Client: The site on my target features an arginine on a strand, with aromatic and acidic residues nearby. The protein is a SUKH-3 immunity protein from Corynebacterium, possibly a single domain of it.

Target: MEKPNRISSDFYQLLLRSGWYPERKVAKEDLSNDLETFPDEVTDFLREIWGLHVVRETISPLSGLSDAPSYFTSVFEFGEPSSQLWHDPEWENPLDQPLRMFGNQDQRQLLIDHSGRIFIIPDNGDVYFVGGQFYEGLYNLIYGFGARYIVYEDGEFWEEK

Starting minibinder: MTLKEIREKRPEMREILKEEVKGKSLAEEKEVFEELAEEYGEDMFIKLLDDSVLRYYYYLKRQ

Folding the sequences together gives this model.
């Protein structure tokens, strides 16, 4: 698993300010039961970030949408979902691995698979892959610079431009 | 309308929003989004937004 200090110094400092530190690892019992059964590399990653709130203020990643500078604050909460399971009874997981919720960002639910790939469920009816795994995926989620991929009904990923 | 058809229309909605918010303040951009949400209906409007634009819409709603 690639640690954040190899990706970006800004990201490493953001995590530190959020309460993360290199040997941080909450008790495995703190994870939800479904996540405890995931592969050790995934549960180790989750134990490193579990319970953190990462707050980032940025200029909009929507380059070209607006001429006015668009500043917004994003709050990423990693841990037990607060009030509801993500469940669209009509969406059937087309991947060869289970997806489980590990947090949220506003109206977006955050999921992870057995490979440590991170997915987003916004309210628009689609499931998105952020690109990468573990801390690379977390970086892409938080910074929004990577491509977003729609998970199609056949399990293929299609880049949303 | 199917999800596939909705996906195909998201680029068009993005271009409409891009042109409508051009030269406007945040407060005016919020009004543009709210008018379109009323026109299409909130649920359909949300489905017509790609992830990035949807994230921006929720940010505007909190302003």
């Amino acid at each position: 698993m690639e640690k954040p200090n190899r990706i970006s110094s800004d990201f490493y400092q953001l995590l530190l300010r959020s309460g993360w530190y290199p040997e941080r690892k909450v008790a495995k019992e703190d994870l939800s039961n479904d996540l405890e059964t995931f592969p050790d590399e995934v549960t180790d990653f989750l134990r490193e970030i579990w319970g953190l709130h990462v707050v980032r203020e940025t200029i909009s990643p929507l380059s070209g949408l607006s001429d006015a500078p668009s500043y917004f604050t994003s709050v990423f909460e990693f841990g037990e979902p607060s009030s509801q399971l993500w469940h669209d009874p009509e969406w059937e997981n087309p991947l060869d691995q289970p997806l489980r919720m590990f947090g949220n960002q506003d109206q977006r639910q955050l999921l992870i698979d057995h490979s440590g790939r991170i997915f987003i469920i916004p309210d628009n009816g689609d499931v998105y892959f952020v690109g990468g795994q573990f801390y690379e995926g977390l970086y892409n989620l938080i910074y929004g610079f990577g491509a977003r991929y729609i998970v199609y009904e056949d399990g293929e990923f299609w880049e949303e431009k | 309308m199917t999800l596939k058809e909705i996906r195909e229309k998201r680029p068009e909605m993005r271009e409409i929003l891009k042109e409508e918010v051009k030269g406007k303040s945040l407060a005016e951009e919020k009004e543009v989004f709210e008018e379109l949400a009323e026109e299409y209906g909130e649920d359909m409007f949300i489905k017509l937004l790609d992830d990035s634009v949807l994230r921006y819409y929720y940010y505007l709603k909190r302003q």

Consultant: All the structures and binding effects here come from computer prediction, not laboratory measurement. Each substitution is in the binder, and each mutant is compared with the parent, the best design so far.

Client: Binder Arg7 forms salt bridges with target Asp126 and Glu153, and binder Asp51 with target Arg108 and Arg148. Would you expect R7A/D51S to help engagement?

Consultant: No, it should hinder it severely. No reliable bound arrangement emerges. Losing charge pairs at both positions may explain that, though their shares are unclear.

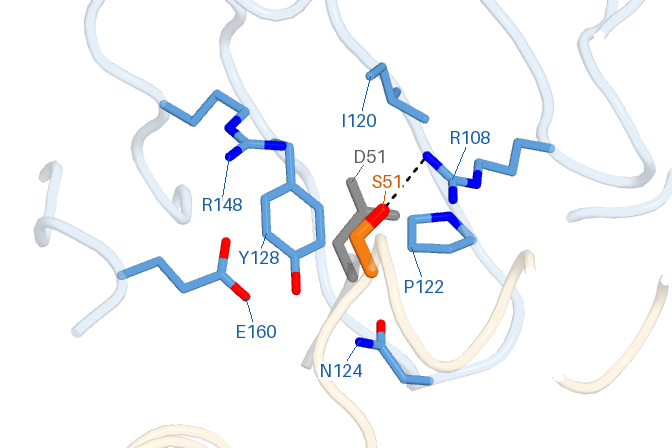
D51S near target Arg108, Tyr128 and Arg148, with the old side chain gray, the new one orange and target residues blue. In every panel, a dashed line is a polar contact in that particular model; only those that persist from model to model count as bonds in the text.

Client: Binder Leu49 hydrogen-bonds through its backbone to target Asn124, while Tyr56 lies against target Leu62, Leu65 and Ser70. In which direction does L49Y/Y56R push binding?

Consultant: Sharply downward, in the prediction. Tyr49 keeps the backbone bond. Arg56 hydrogen-bonds to target Ser66 and Ser70 but leaves Leu62. A charge may suit that greasy patch poorly, though either substitution could be responsible.

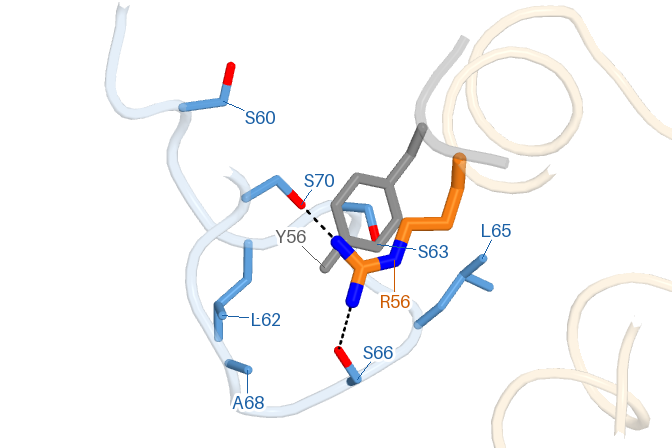
Y56R beside target Leu62, Leu65, Ser66 and Ser70.

Client: Binder Val53 grazes target Leu62 and Leu65, and Tyr58 rests on target Gln107 and hydrogen-bonds to Asp123. Does V53A/Y58F improve complementarity?

Consultant: No, predicted binding worsens. Ala53 only brushes target Leu65, and Phe58 hardly reaches its old partners. The missing hydroxyl is a plausible cause, as is the smaller side chain at 53.

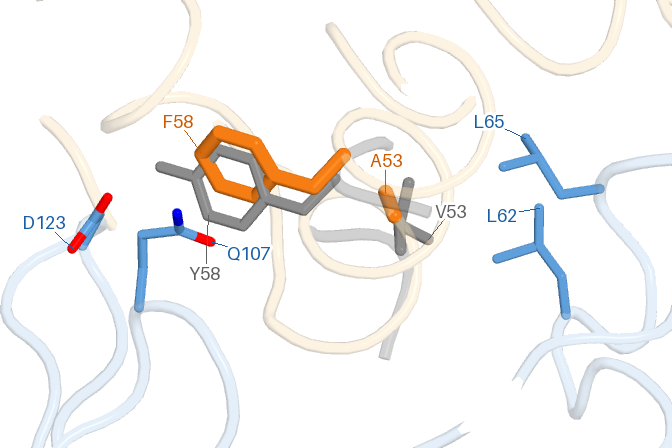
Y58F and V53A with target Leu62, Leu65, Gln107 and Asp123.

Client: Binder Leu26 skims target Pro69, and Lys47 sits against target Asn124. Should L26Q/K47R help?

Consultant: No, modelled engagement seems unaffected. Gln26 hydrogen-bonds to the backbone of target Tyr71, and Arg47 stays against Asn124. An exposed hydrogen bond may gain little over bonding to water.

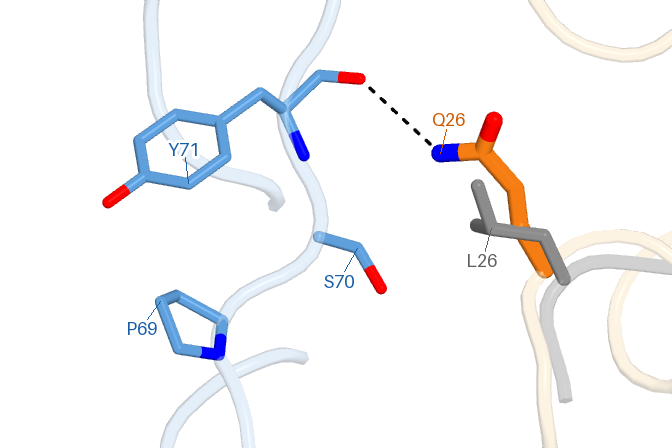
L26Q beside target Pro69, Ser70 and Tyr71.

Client: Binder Lys22 has a glancing contact with target Asp67, and Asp50 lies against the similarly charged target Glu160. Which way does K22F/D50Y push binding?

Consultant: Far downward, by prediction, with no dependable placement of the binder. Removing a repulsion sounds helpful, but one or both loop positions may not accommodate a ring. There are no contacts to settle it.

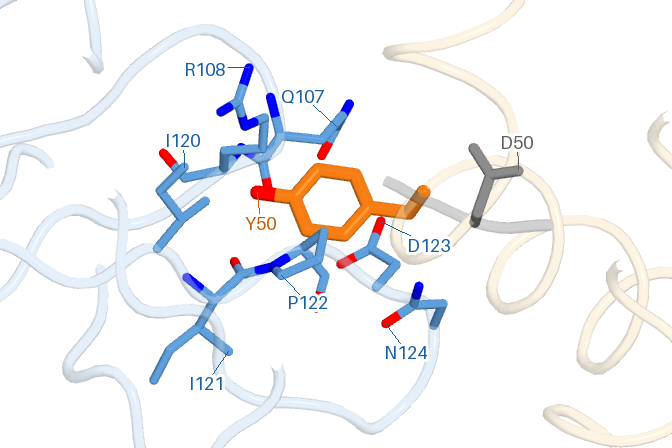
D50Y overlaid on the parent's pose, near target Arg108, Pro122, Asp123 and Asn124.

Client: Binder Arg62 forms a salt bridge with target Asp106. Does R62M improve the fit?

Consultant: No, computed binding is essentially unchanged. Met62 makes no lasting contact, so this bridge near the binder's end appears dispensable here.

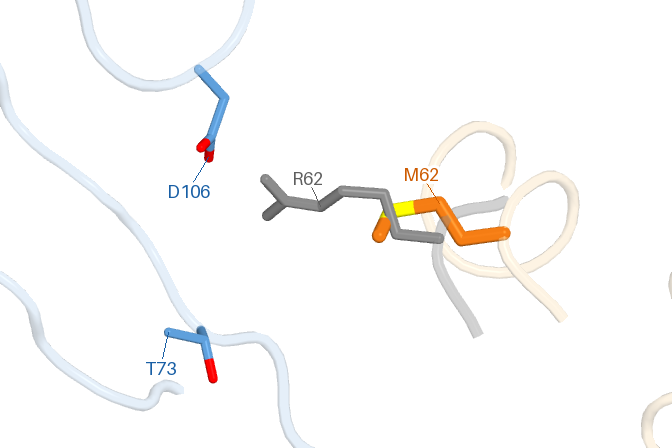
R62M with target Thr73 and Asp106.

Client: Binder Arg55 packs against target Phe72 and Arg108, close to the positive charges of Arg108 and Arg148. Would you expect R55Q to help?

Consultant: Yes, it should help. Gln55 keeps the packing and hydrogen-bonds to target Gln105 and Arg108. A neutral amide probably replaces repulsion with polar pairing. This mutant becomes the parent.

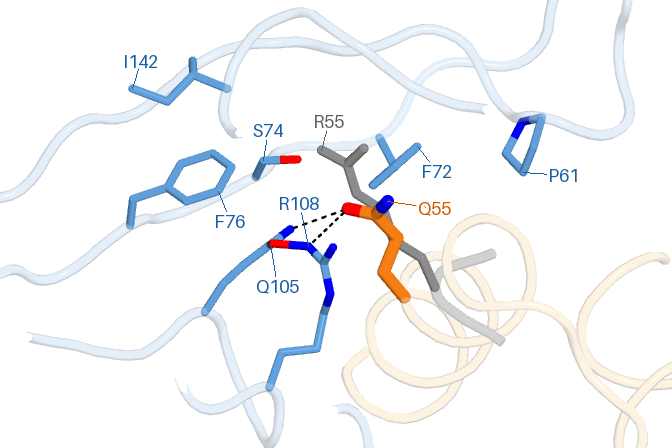
R55Q among target Phe72, Gln105 and Arg108.

Client: In this parent, binder Leu26 has no stable contact, and Tyr56 covers target Ser60, Pro61, Leu62 and Phe72. Where does L26D/Y56V take binding?

Consultant: Upward, according to the prediction. Asp26 also stays clear of the target, while Val56 rests on target Pro61 and Phe72. A compact hydrophobic group may seat the helix better, though Asp26 could contribute indirectly. Both substitutions carry forward.

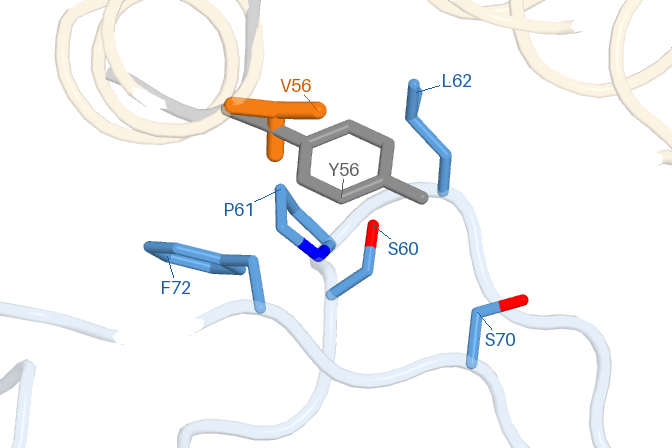
Y56V with target Ser60, Pro61, Leu62 and Phe72.

Client: Binder Val21 lies against target Leu62. Does V21F improve complementarity?

Consultant: No, predicted binding worsens greatly. Phe21 meets target Leu65 instead, and binder Leu17 and Lys18 also lose Leu62. The ring seems too bulky for the cluster around that leucine.

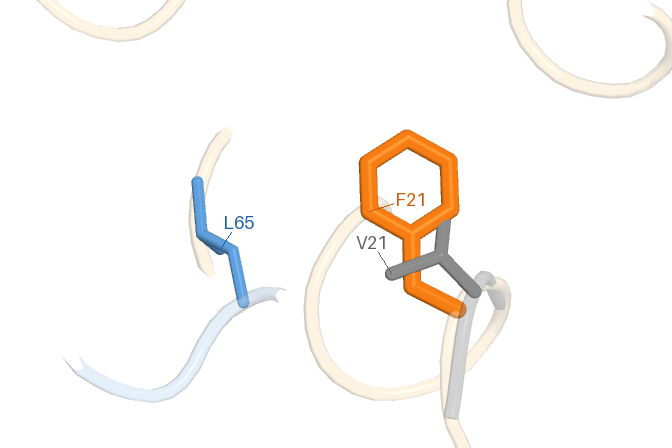
V21F near target Leu65, with the old binder overlaid on the new pose.

Client: Binder Asp51 now pairs with the charge of target Arg108 and touches Tyr128. Should D51Y help engagement?

Consultant: No, it should hinder it. Tyr51 hydrogen-bonds to target Gln105 and contacts Ile120, Tyr128 and Arg148, but abandons Arg108. The added surface apparently cannot repay that loss.

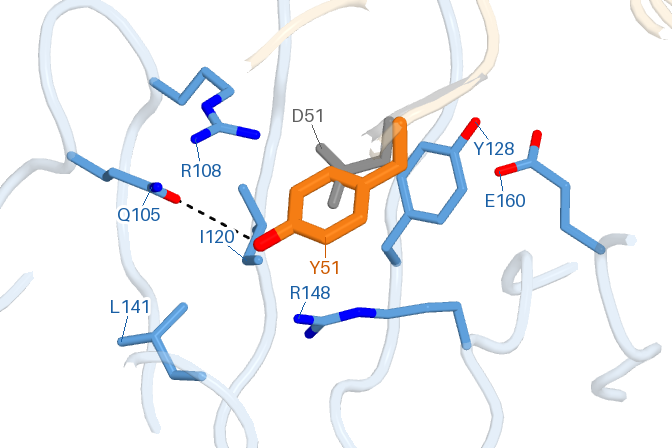
D51Y among target Gln105, Arg108, Ile120, Tyr128 and Arg148.

Client: Binder Arg7 bridges to target Asp126 and lies along Ile150 and Tyr152, while Tyr59 rests on target Phe72 and Thr73. In which direction does R7M/Y59P push binding?

Consultant: Steeply downward, in the prediction, and no credible complex forms. Methionine cannot make the salt bridge, and proline tends to break helices. Either could be enough.

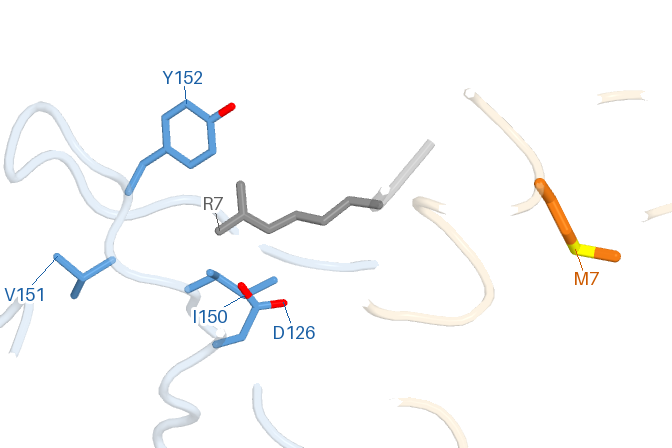
R7M overlaid on the parent's pose, beside target Asp126, Ile150 and Tyr152.

Client: Binder Arg10 hydrogen-bonds to the backbone of target Asn124 and pairs with Asp126, and Tyr59 has those same Phe72 and Thr73 contacts. Does R10F/Y59Q improve the interface?

Consultant: No, modelled binding is much worse. Phe10 holds on to nothing. Gln59 keeps target Phe72 and hydrogen-bonds to Asp106 and the Thr73 backbone. I suspect the lost arginine, but the pair leaves that unproven.

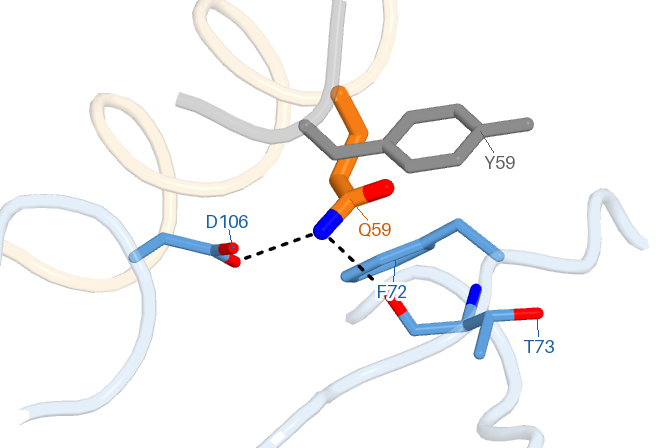
Y59Q with target Phe72, Thr73 and Asp106.

Client: Binder Asp51 holds target Arg108, and Tyr58 lies across target Asp106, Gln107 and Arg108 while hydrogen-bonding to Asp123. Would you expect D51W/Y58S to help?

Consultant: No, it should hinder engagement badly. The binder shifts, with Trp51 against target Arg108, Pro122, Tyr128 and Tyr149, and Ser58 out of contact. Crowding at one position and a gap at the other may both matter.

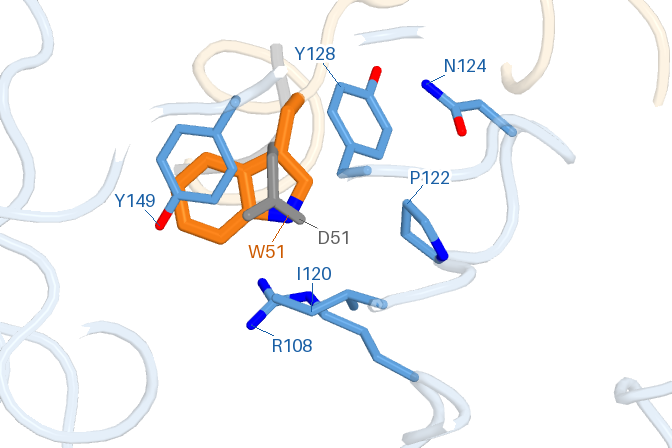
D51W among target Arg108, Pro122, Tyr128 and Tyr149.

Client: Binder Val53 touches target Leu62, and binder Arg62 engages target Asp106 and the Thr73 backbone. Which way does V53W/R62S move binding?

Consultant: The prediction drops a long way. Trp53 spreads over target Pro61, Leu62 and Leu65, Ser62 lets go, and the binder repositions. Since R62M was tolerated in an earlier parent, tryptophan's bulk is the likelier cause.

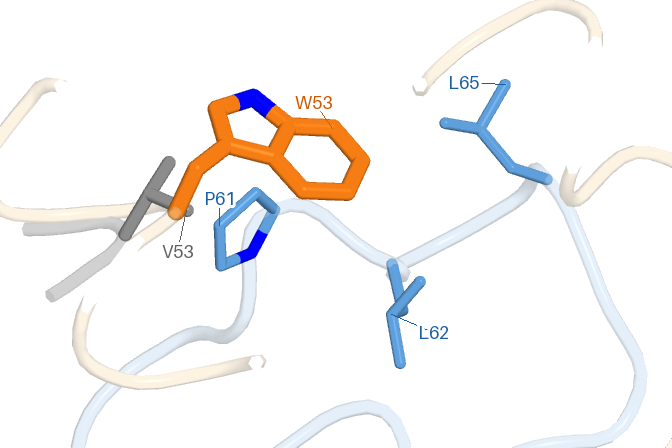
V53W against target Pro61, Leu62 and Leu65.

Client: Given binder Asp51's salt bridge to target Arg108 and contact with Tyr128, does D51S alone improve complementarity?

Consultant: No, predicted binding worsens. Ser51 hydrogen-bonds to target Arg108 and still touches Tyr128, but probably offers too little reach and surface to replace aspartate. The drop is milder than for R7A/D51S, hinting that Arg7 matters, although the parents differ.

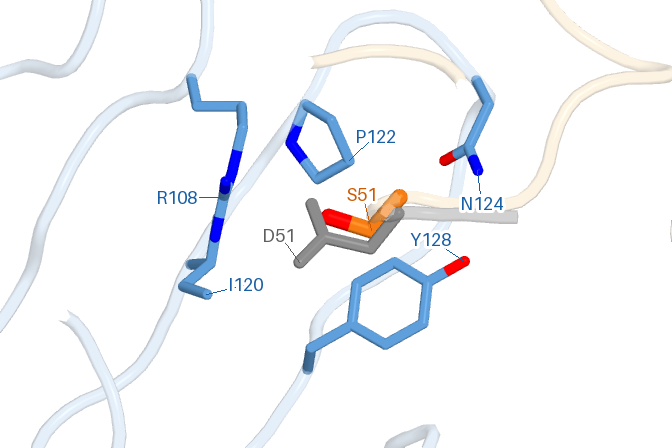
D51S with target Arg108, Pro122 and Tyr128.

Client: Binder Lys4 has no persistent contact, and Glu29 just brushes target Ser70. Should K4G/E29Y help?

Consultant: No, it should hinder engagement. Gly4 remains out of contact, Tyr29 only skims target Leu62 and Ser66, and binder Leu17 and Lys18 lose Leu62. The ring may disturb that cluster, or glycine may loosen the first helix.

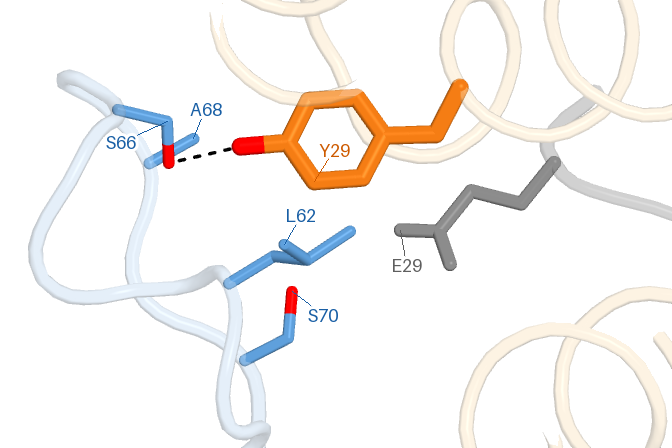
E29Y near target Leu62, Ser66 and Ser70.

Client: Binder Arg10 grips target Asn124 and Asp126, while Glu29 is barely within reach of target Ser70. Where does R10N/E29Q push binding?

Consultant: Far downward, as computed. Asn10 loses those partners, whereas Gln29 grazes target Ser70 as before. Together with the Phe10 mutant, this suggests position 10 needs length and positive charge, though neither isolates it.

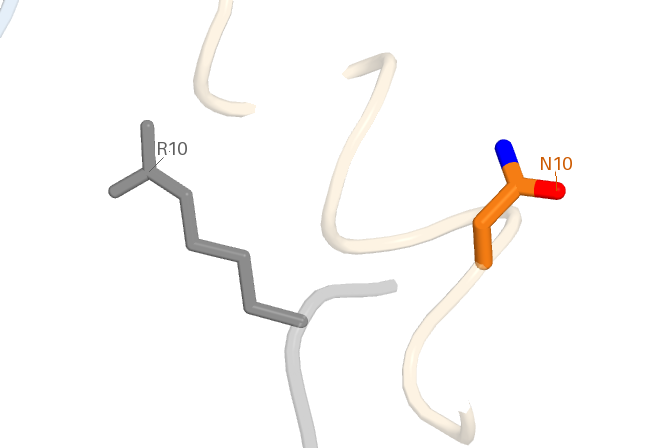
R10N with the old binder overlaid on the new pose, and no target residue near enough to draw.

Client: Binder Lys18 lies against target Leu62, and Asp51 meets target Arg108 and Tyr128. Does K18I/D51N improve complementarity?

Consultant: Yes, predicted binding improves. Ile18 keeps target Leu62, plausibly as a better hydrophobic partner. Asn51 hydrogen-bonds to target Arg108 and nestles against Pro122, Tyr128 and Ala147. Unlike serine or the rings, it preserves aspartate's size, which may matter more than charge. The credit cannot be divided, and both substitutions carry forward.

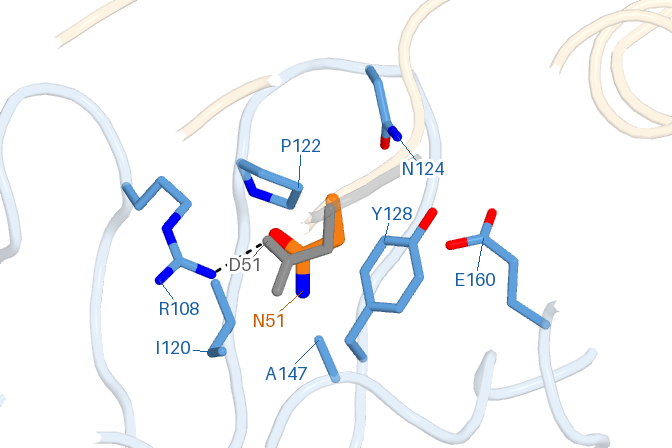
D51N among target Arg108, Pro122, Tyr128 and Ala147.

Client: Which design comes out best overall?

Consultant: That one, K18I/L26D/D51N/R55Q/Y56V. It is predicted to bind far better than the start, with a confidently modelled interface.

Final design: MTLKEIREKRPEMREILIEEVKGKSDAEEKEVFEELAEEYGEDMFIKLLDNSVLQVYYYLKRQ

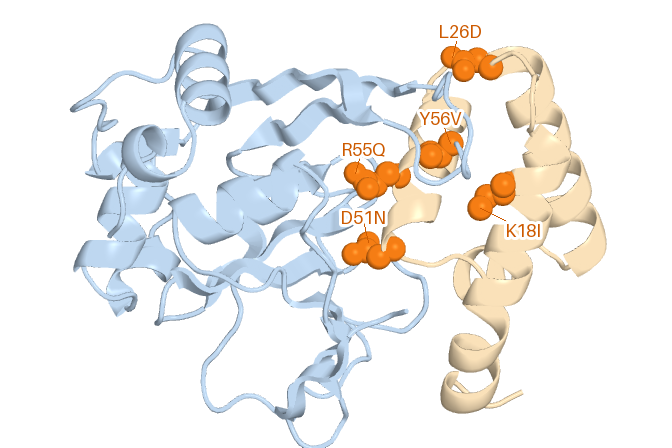
The whole final complex, with the target pale blue, the binder pale orange and side chains that differ from the start as orange spheres.

Client: So what does this target want from a binder?

Consultant: Around target Arg108, the predictions favor hydrogen-bonding side chains of moderate size: glutamine at binder position 55, the clearest single gain, and asparagine or aspartate at 51. They favor keeping binder Arg7 and Arg10 opposite target Asp126, and Tyr58 across target Asp106 to Arg108, although that evidence comes from paired substitutions.

Target Pro61, Leu62 and Phe72 appear to suit aliphatic partners, supplied by binder Leu17, Ile18, Val21, Val53 and Val56, with binder Phe33 and Tyr59 adding aromatic packing. Binder positions 26, 47 and 62 look more forgiving.

The predictions argue against positive charge at binder position 55, serine or a ring at 51, and a ring at 21. Less certainly, they disfavor tryptophan at 53, arginine at 56 and proline in the last helix.